A nanobody against a Single Cache domain

The surface covered by this nanobody comprised one face of a helix, a neighboring strand and the loops around them. It belonged to a Single Cache domain-containing protein from Paenibacillus beijingensis.

Target sequence: MSTNVMAADVKEKESNATIVSVATAMNVAETFIKSSNYNQKWSQTQLVFFENLYDIDESLLGYYFIVRDNGESIGHIIVSATEDRGPVLQYGDGASNSKKTGLKAYYVGGIIHEKNAADVIQKAKTKNIDLKPMASNSEISRSEWESSKSDIVALSSPISKE

Starting nanobody: QVQLVESGGGVVQPGRSLRLSCAASGSTSIIHTMGWYRQAPGKQRELVASISIGTRRTNYADSVKGRFTISRDNSKNTMYLQMNSLKPEDTAVYYCYAYVIDDSDVLPVKNYDYWGQGTQVTVSS

Predicted starting complex, target first:
Amino acid sequence: MSTNVMAADVKEKESNATIVSVATAMNVAETFIKSSNYNQKWSQTQLVFFENLYDIDESLLGYYFIVRDNGESIGHIIVSATEDRGPVLQYGDGASNSKKTGLKAYYVGGIIHEKNAADVIQKAKTKNIDLKPMASNSEISRSEWESSKSDIVALSSPISKE
Amino acid sequence: QVQLVESGGGVVQPGRSLRLSCAASGSTSIIHTMGWYRQAPGKQRELVASISIGTRRTNYADSVKGRFTISRDNSKNTMYLQMNSLKPEDTAVYYCYAYVIDDSDVLPVKNYDYWGQGTQVTVSS
Repeated sequence: MSTNVMAADVKEKESNATIVSVATAMNVAETFIKSSNYNQKWSQTQLVFFENLYDIDESLLGYYFIVRDNGESIGHIIVSATEDRGPVLQYGDGASNSKKTGLKAYYVGGIIHEKNAADVIQKAKTKNIDLKPMASNSEISRSEWESSKSDIVALSSPISKE
Repeated sequence: QVQLVESGGGVVQPGRSLRLSCAASGSTSIIHTMGWYRQAPGKQRELVASISIGTRRTNYADSVKGRFTISRDNSKNTMYLQMNSLKPEDTAVYYCYAYVIDDSDVLPVKNYDYWGQGTQVTVSS
């Protein structure tokens, strides 16, 4: 499996950054597929939300979407949950095919399922890796978010209940 | 809660056309994707066509490309499937489908599949 990783901004994470809803994030992923004509094999696919991704400070970092071709999971797209990063943090062939009950998904360059961030950090330390929360770059990210949003038809207002 | 009501099914000869309709009601503002699945006797339910509400990106099964067209009327919350050049292998129960993401304050984010009751399409000479 090959994972194409878009360069992530490495500046220190900004608190109180604008929160992105999963619905908006999914539309950004849709725009990414549509506008890039990426890997033609994804043009005839359905996106499905799979799980939240957390940073080691326990903050919500992003959303994992599976790219499915007629029921087969053929790829993934990760979209940031905040506008100080992204929009698309990672995408590529192959997709996670299982959740782990009682565990959270931590995005640390890859995805690790653990009960809490402390366990993730401890595992990294056994491999001599000193994990830090993902950095942000609001200036670059804001421009990319505005571009990605300009192609989205707003999700409709609540349809009046009759 | 989302309710989906299909109409437009029937019995037709090969080569003819049908148009299916699906009216969505309830909390339809959280619908992300709408589409059609079908299930023939003894087979698994399969995607026919879908449309992303936010970007209007469409997805078609290979077996229906060029013959079927999915569309949506935002003003009426109604989705259509125009089925042209129908073949006996298109015979199935057709289900309207909606994929919903509920991102209220409850974590984890919930997603749901909603289904209509189905409408029979039969193509036979």

Residues are numbered sequentially along each chain, without an antibody numbering scheme. All structures were modeled, so every binding effect is a prediction rather than a measurement. Each step made one edit to the parent sequence, the best design up to that point.

Following the first edit, R56G in CDR2, the target was predicted to be bound better, and the variant became the parent sequence. The arginine had only grazed the target's V153, and glycine made no lasting contact. The contacts did not explain the gain, although glycine may have let the loop settle more easily.

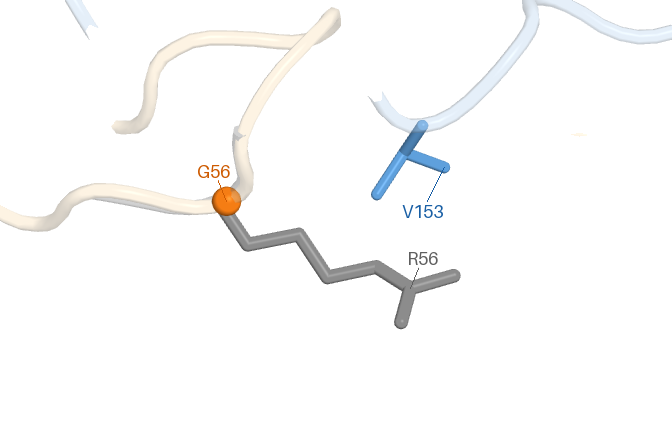
R56G near target V153, with the old side chain gray, the new one orange and target residues blue, as in all close-ups. Each close-up shows one of several predicted models, with close polar atoms joined by dashes; the text counts only contacts that most of the models share.

Once I53F was made in CDR2, the binder was expected to grip more loosely, and the edit was dropped. Isoleucine had rested against the target's L155, whereas phenylalanine only brushed A154. Binder R57 gained a hydrogen bond to the backbone of target W42, but binder S52 lost its packing on target E30. The rigid ring probably fitted less well than the branched chain.

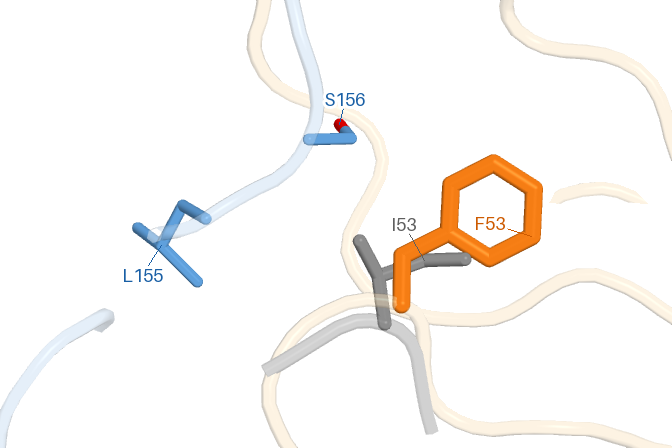
I53F with target L155 and S156.

The predicted binding call for L107Y in CDR3 was no real change, so leucine stayed. It had lain at the fringe of the target's N52 and Y54, and tyrosine packed against N52. Meanwhile binder H32 gained contact with target A23 but lost its hold on N27 and E30, changes that may have canceled out.

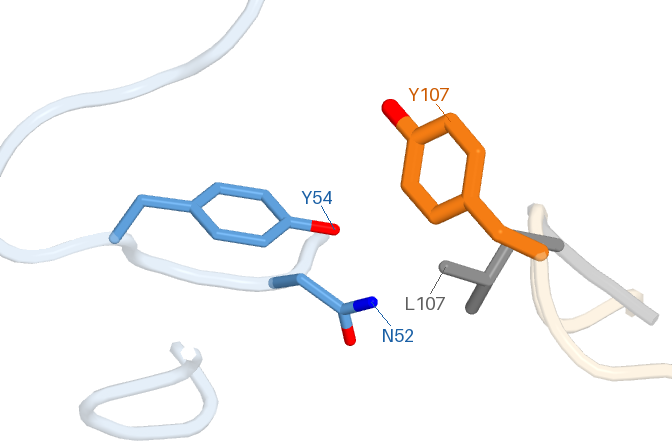
L107Y with target N52 and Y54.

The H32E variant, altered in CDR1, was predicted to be far less able to bind and was discarded. Histidine had lain against the target's M26 and E30 and hydrogen-bonded to N27. With glutamate, no reliable complex could be modeled. A negative charge beside E30 and a nonpolar methionine was a plausible cause.

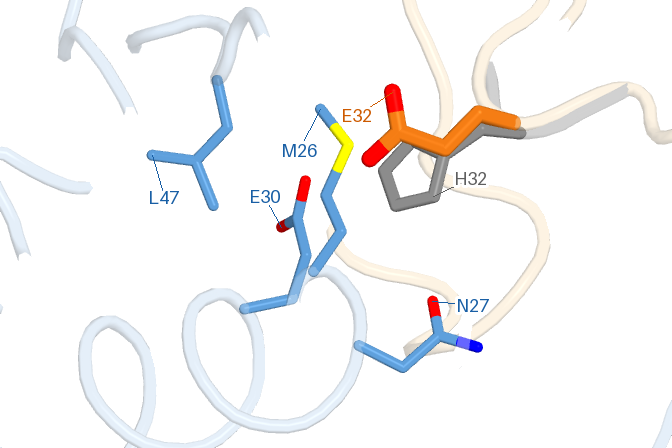
H32E, laid onto the parent's pose, with target M26, N27, E30 and L47.

Relative to the parent sequence, P108E in CDR3 seemed to favor the modeled complex, and it was carried forward. Neither residue held a steady contact with the target, but the pose shifted. Binder D103 gained a hydrogen bond to the backbone of target V22, while binder V106 packed against target I19 and bonded through its backbone to N52. Removing the rigid proline may have freed the loop to make these contacts.

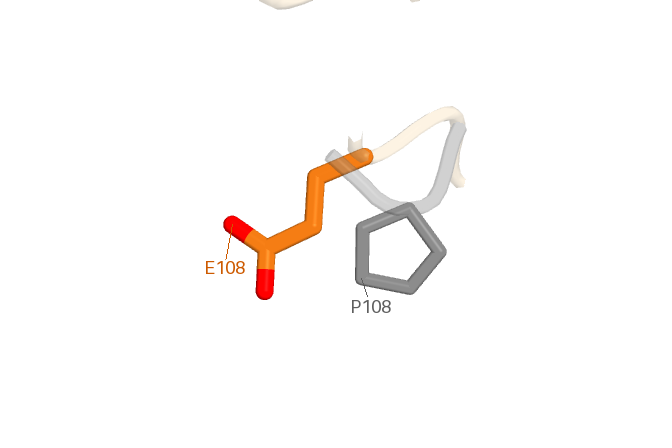
P108E, with no target residue close enough to be drawn.

Following G54S in CDR2, predicted binding was weaker, and glycine was retained. It had barely reached the target's N27, I152 and L155, whereas serine pressed against N27 and hydrogen-bonded to it. The new contacts did not account for the loss. The loop may have needed a backbone shape that glycine adopts more readily.

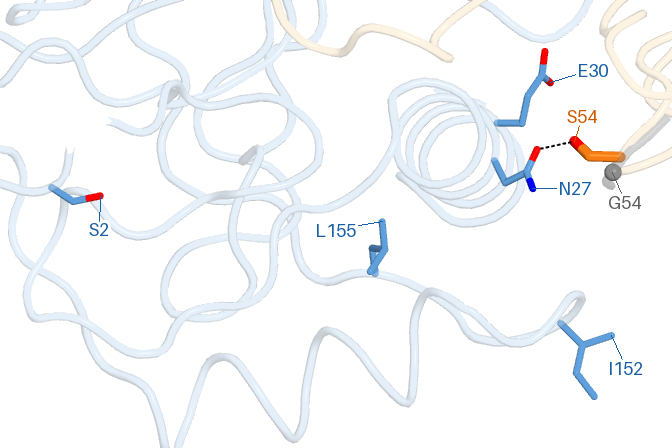
G54S with target N27, E30, I152 and L155.

Once D103I was made in CDR3, the expected grip was far looser, and the edit was rejected. Aspartate had packed against the target's V22 and hydrogen-bonded to the backbone of V22 and A23. The isoleucine variant gave no dependable pose. A carboxylate suits the exposed amides at the start of a helix, and a hydrocarbon side chain presumably left them unsatisfied.

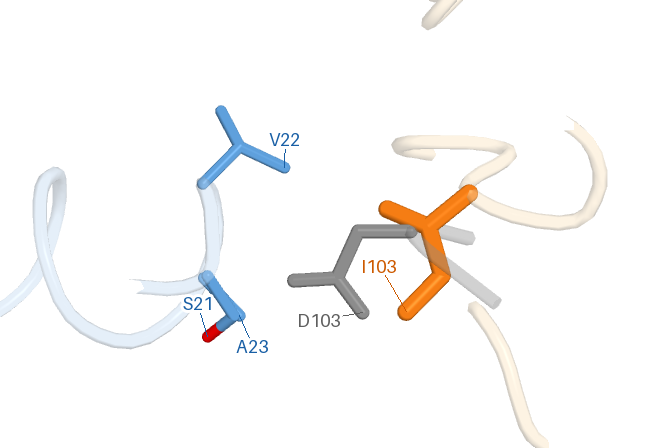
D103I with target S21, V22 and A23.

For R57N in CDR2, the computed binding call was essentially no change, and arginine stayed. It had formed a salt bridge with the target's E30, lain against I33 and K34, and bonded to the backbone of S43 and T45. Asparagine kept only the K34 contact. The pose shifted, costing binder T55, T58 and N59 some contacts, but binder S52 and T55 now hydrogen-bonded to target E30, which perhaps compensated.

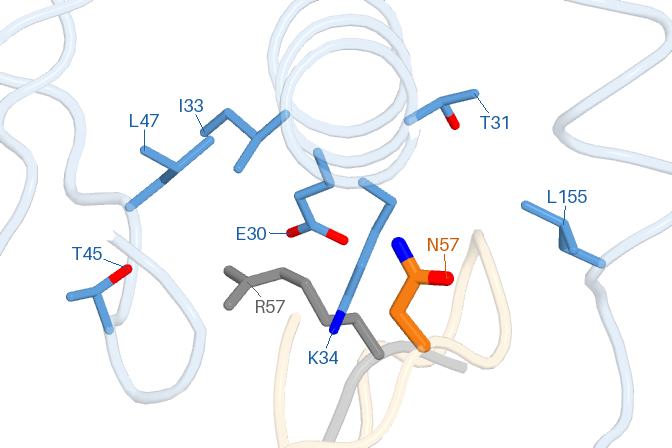
R57N with target E30, I33, K34 and T45.

The S52F variant in CDR2 was predicted to be less able to bind and was set aside. Serine had only skimmed the target's N27 and E30, while phenylalanine packed against both and against M26. However, binder T55 and R57 lost contacts with target K34, and binder T58 lost its backbone bond to target Q44. The ring may have wedged the loop away.

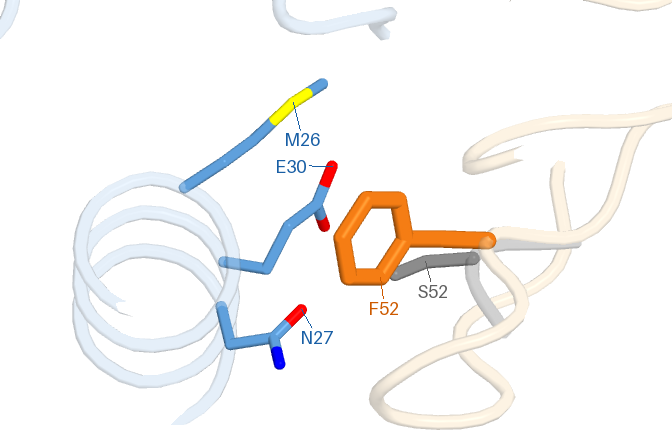
S52F with target M26, N27 and E30.

Relative to the parent sequence, V106P in CDR3 appeared to leave predicted binding about the same, and it was not adopted. Valine had nestled against the target's I19, L60 and Y63. Proline gave up that packing but preserved the backbone hydrogen bond to target N52, suggesting that the main chain mattered more here.

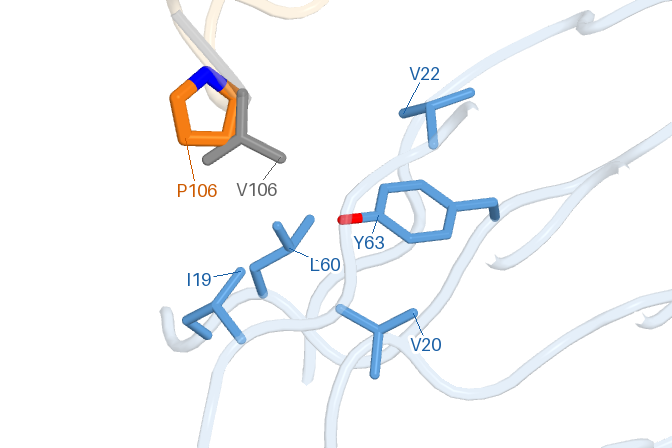
V106P with target I19, L60 and Y63.

Following N111R in CDR3, the target was expected to be bound far worse, so asparagine remained. Its hydrogen bond had gone to the backbone of the target's F49. With arginine, the model found no convincing arrangement. The long, charged side chain may have been hard to accommodate at the edge of the strand.

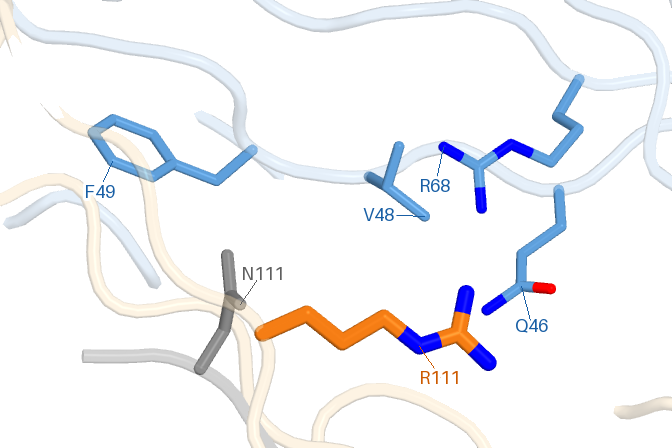
N111R, laid onto the parent's pose, with target Q46, V48, F49 and R68.

Once N59F was made in CDR2, the predicted grip loosened, and the edit was dropped. Asparagine had sat against the target's Q44 and T45, and phenylalanine exchanged T45 for N70. Binder L47 came to rest on target Q46, but binder Y97 lost its hydrogen bond to that residue. A large nonpolar ring seemed ill suited to this polar patch.

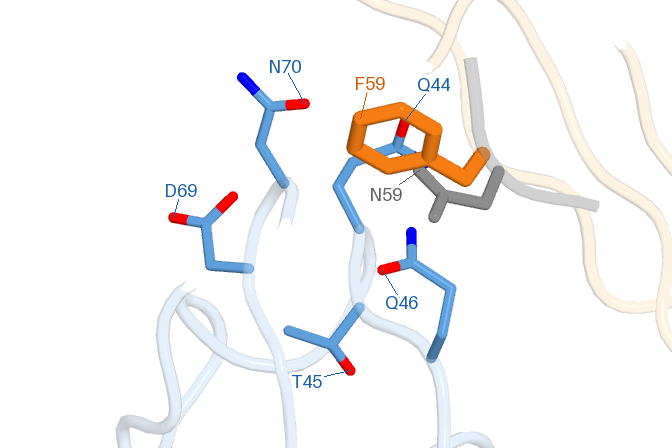
N59F with target Q44, T45, Q46 and N70.

When L107Y was tried again, the predicted binding call was a gain, and the variant became the parent sequence. Leucine had made only glancing contact with the target's N52, Y54 and L60, whereas tyrosine packed against L60. The edit had been neutral before P108E, so the altered loop probably placed the ring where it could be useful.

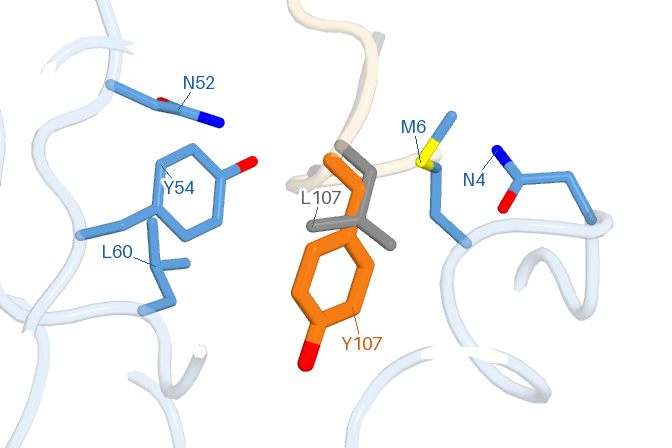
L107Y with target N52, Y54 and L60.

The V106I variant was predicted to be about as able to bind, and valine was kept. Isoleucine retained the backbone bond to the target's N52 and the packing against L60, while trading I19 for Y63. As with proline, the side-chain contacts changed to little apparent effect.

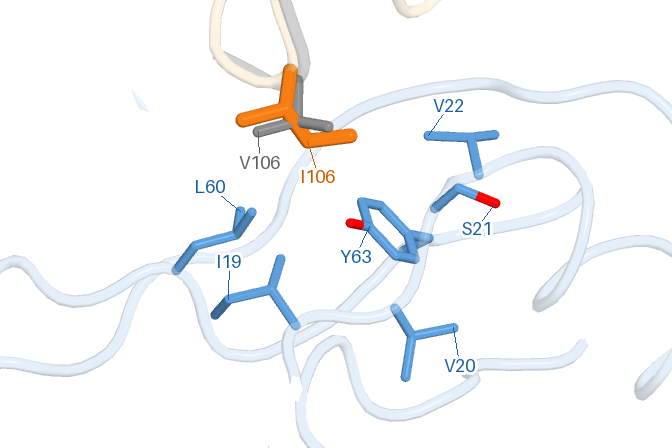
V106I with target I19, L60 and Y63.

Relative to the parent sequence, N111Q seemed to leave modeled complex formation much as it was, and it was not carried forward. Glutamine preserved asparagine's hydrogen bond to the backbone of target F49 and also leaned on that residue. The site apparently accepted a slightly longer neutral amide, though it had not accepted arginine.

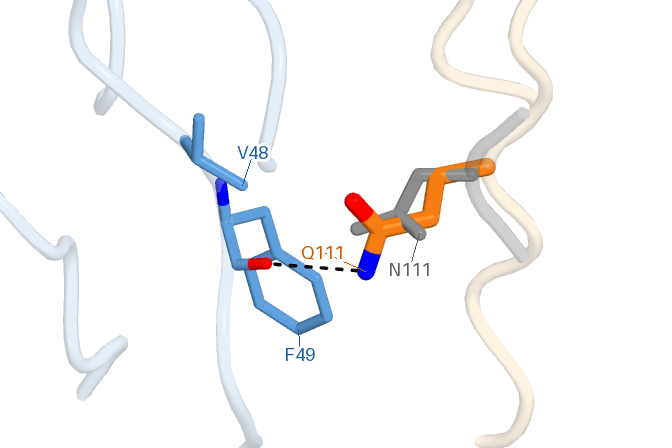
N111Q with target V48 and F49.

Following Y99I in CDR3, predicted binding fell sharply, and tyrosine was retained. It had packed against the target's M26 and V48 and hydrogen-bonded to the backbone of F49. Isoleucine made no stable contact, and binder T33 lost touch with target Q46. Tyrosine's reach and hydroxyl group probably let it span helix and strand as isoleucine could not.

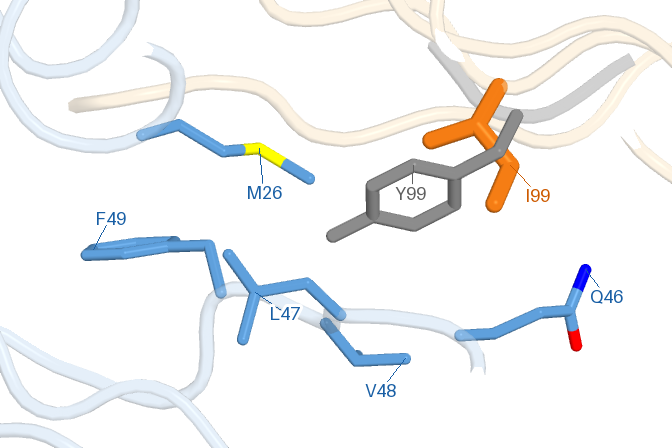
Y99I with target M26, V48 and F49.

Once H32W was made, the binder was expected to hold the target more loosely, and histidine stayed. Tryptophan kept the packing against the target's A23 and M26 and added N27, but the pose shifted. Binder N59 gained a bond to the backbone of target Q44, while binder R57, N59 and K65 lost packing on target K34, T45 and Q44, respectively. The larger ring may have displaced the binder.

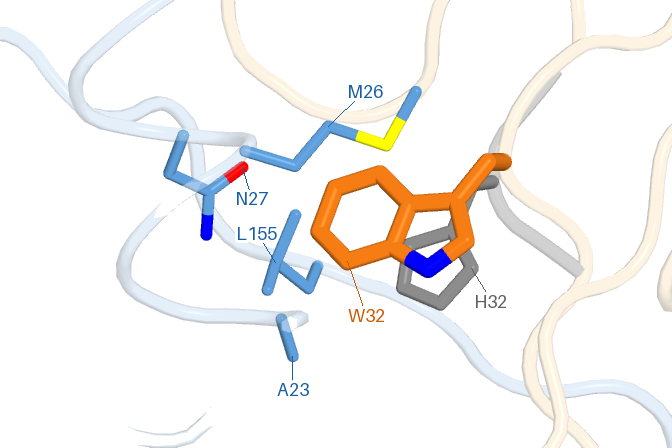
H32W with target A23, M26 and N27.

The computed binding call for Y107W was a loss, and the edit was discarded. Tryptophan kept tyrosine's contact with the target's L60 and added one with Y54. The contacts left the decline unexplained, although the bulkier ring may have been harder to seat.

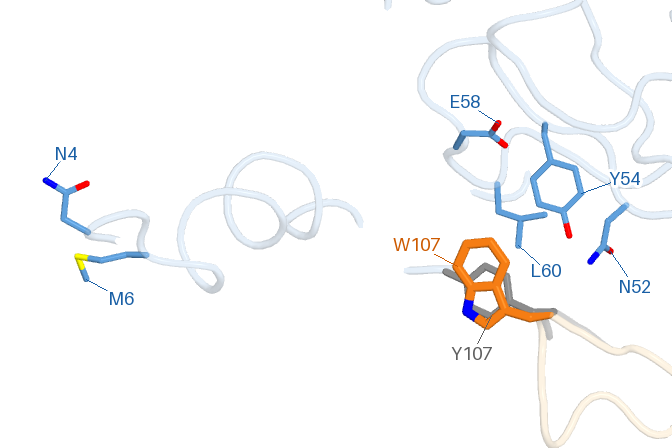
Y107W with target Y54 and L60.

The best design overall carried R56G, P108E and L107Y. It was predicted to bind far better than the starting nanobody, with a confidently modeled interface.

Final nanobody: QVQLVESGGGVVQPGRSLRLSCAASGSTSIIHTMGWYRQAPGKQRELVASISIGTGRTNYADSVKGRFTISRDNSKNTMYLQMNSLKPEDTAVYYCYAYVIDDSDVYEVKNYDYWGQGTQVTVSS

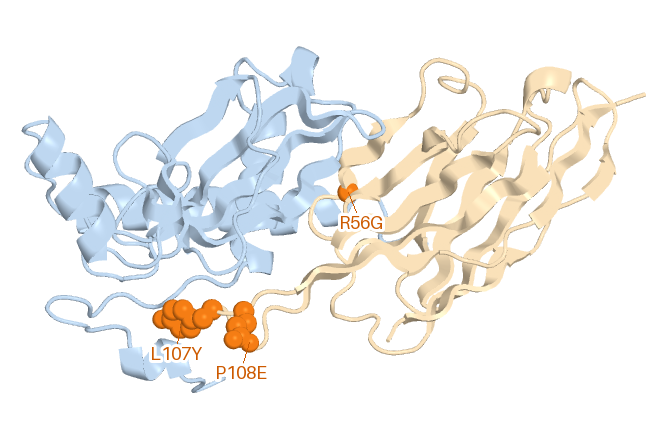
The final complex, with the target pale blue, the binder pale orange and the side chains that differ from the start as orange spheres.

The predictions favored a binder anchored by a few well-matched side chains: tyrosine at 99 across target M26, V48 and F49, aspartate at 103 against the backbone of target V22 and A23, histidine at 32 beside target M26, and a neutral amide at 111 for the backbone of target F49. Binder I101 and V109 supplied nonpolar packing around target V22 but were never varied. Glycine was preferred at binder position 56 and glutamate at 108, and with that glutamate present, tyrosine at 107 suited target L60. Position 106 tolerated the nonpolar replacements tried, and 57 accepted asparagine despite losing its salt bridge.

The models argued against phenylalanine at binder positions 52, 53 and 59, serine at 54, tryptophan at 32 and 107, and above all glutamate at 32, arginine at 111, and isoleucine at 99 or 103. On this surface, they favored preserving hydrogen bonds to the target's backbone over adding bulk for the sake of more contact.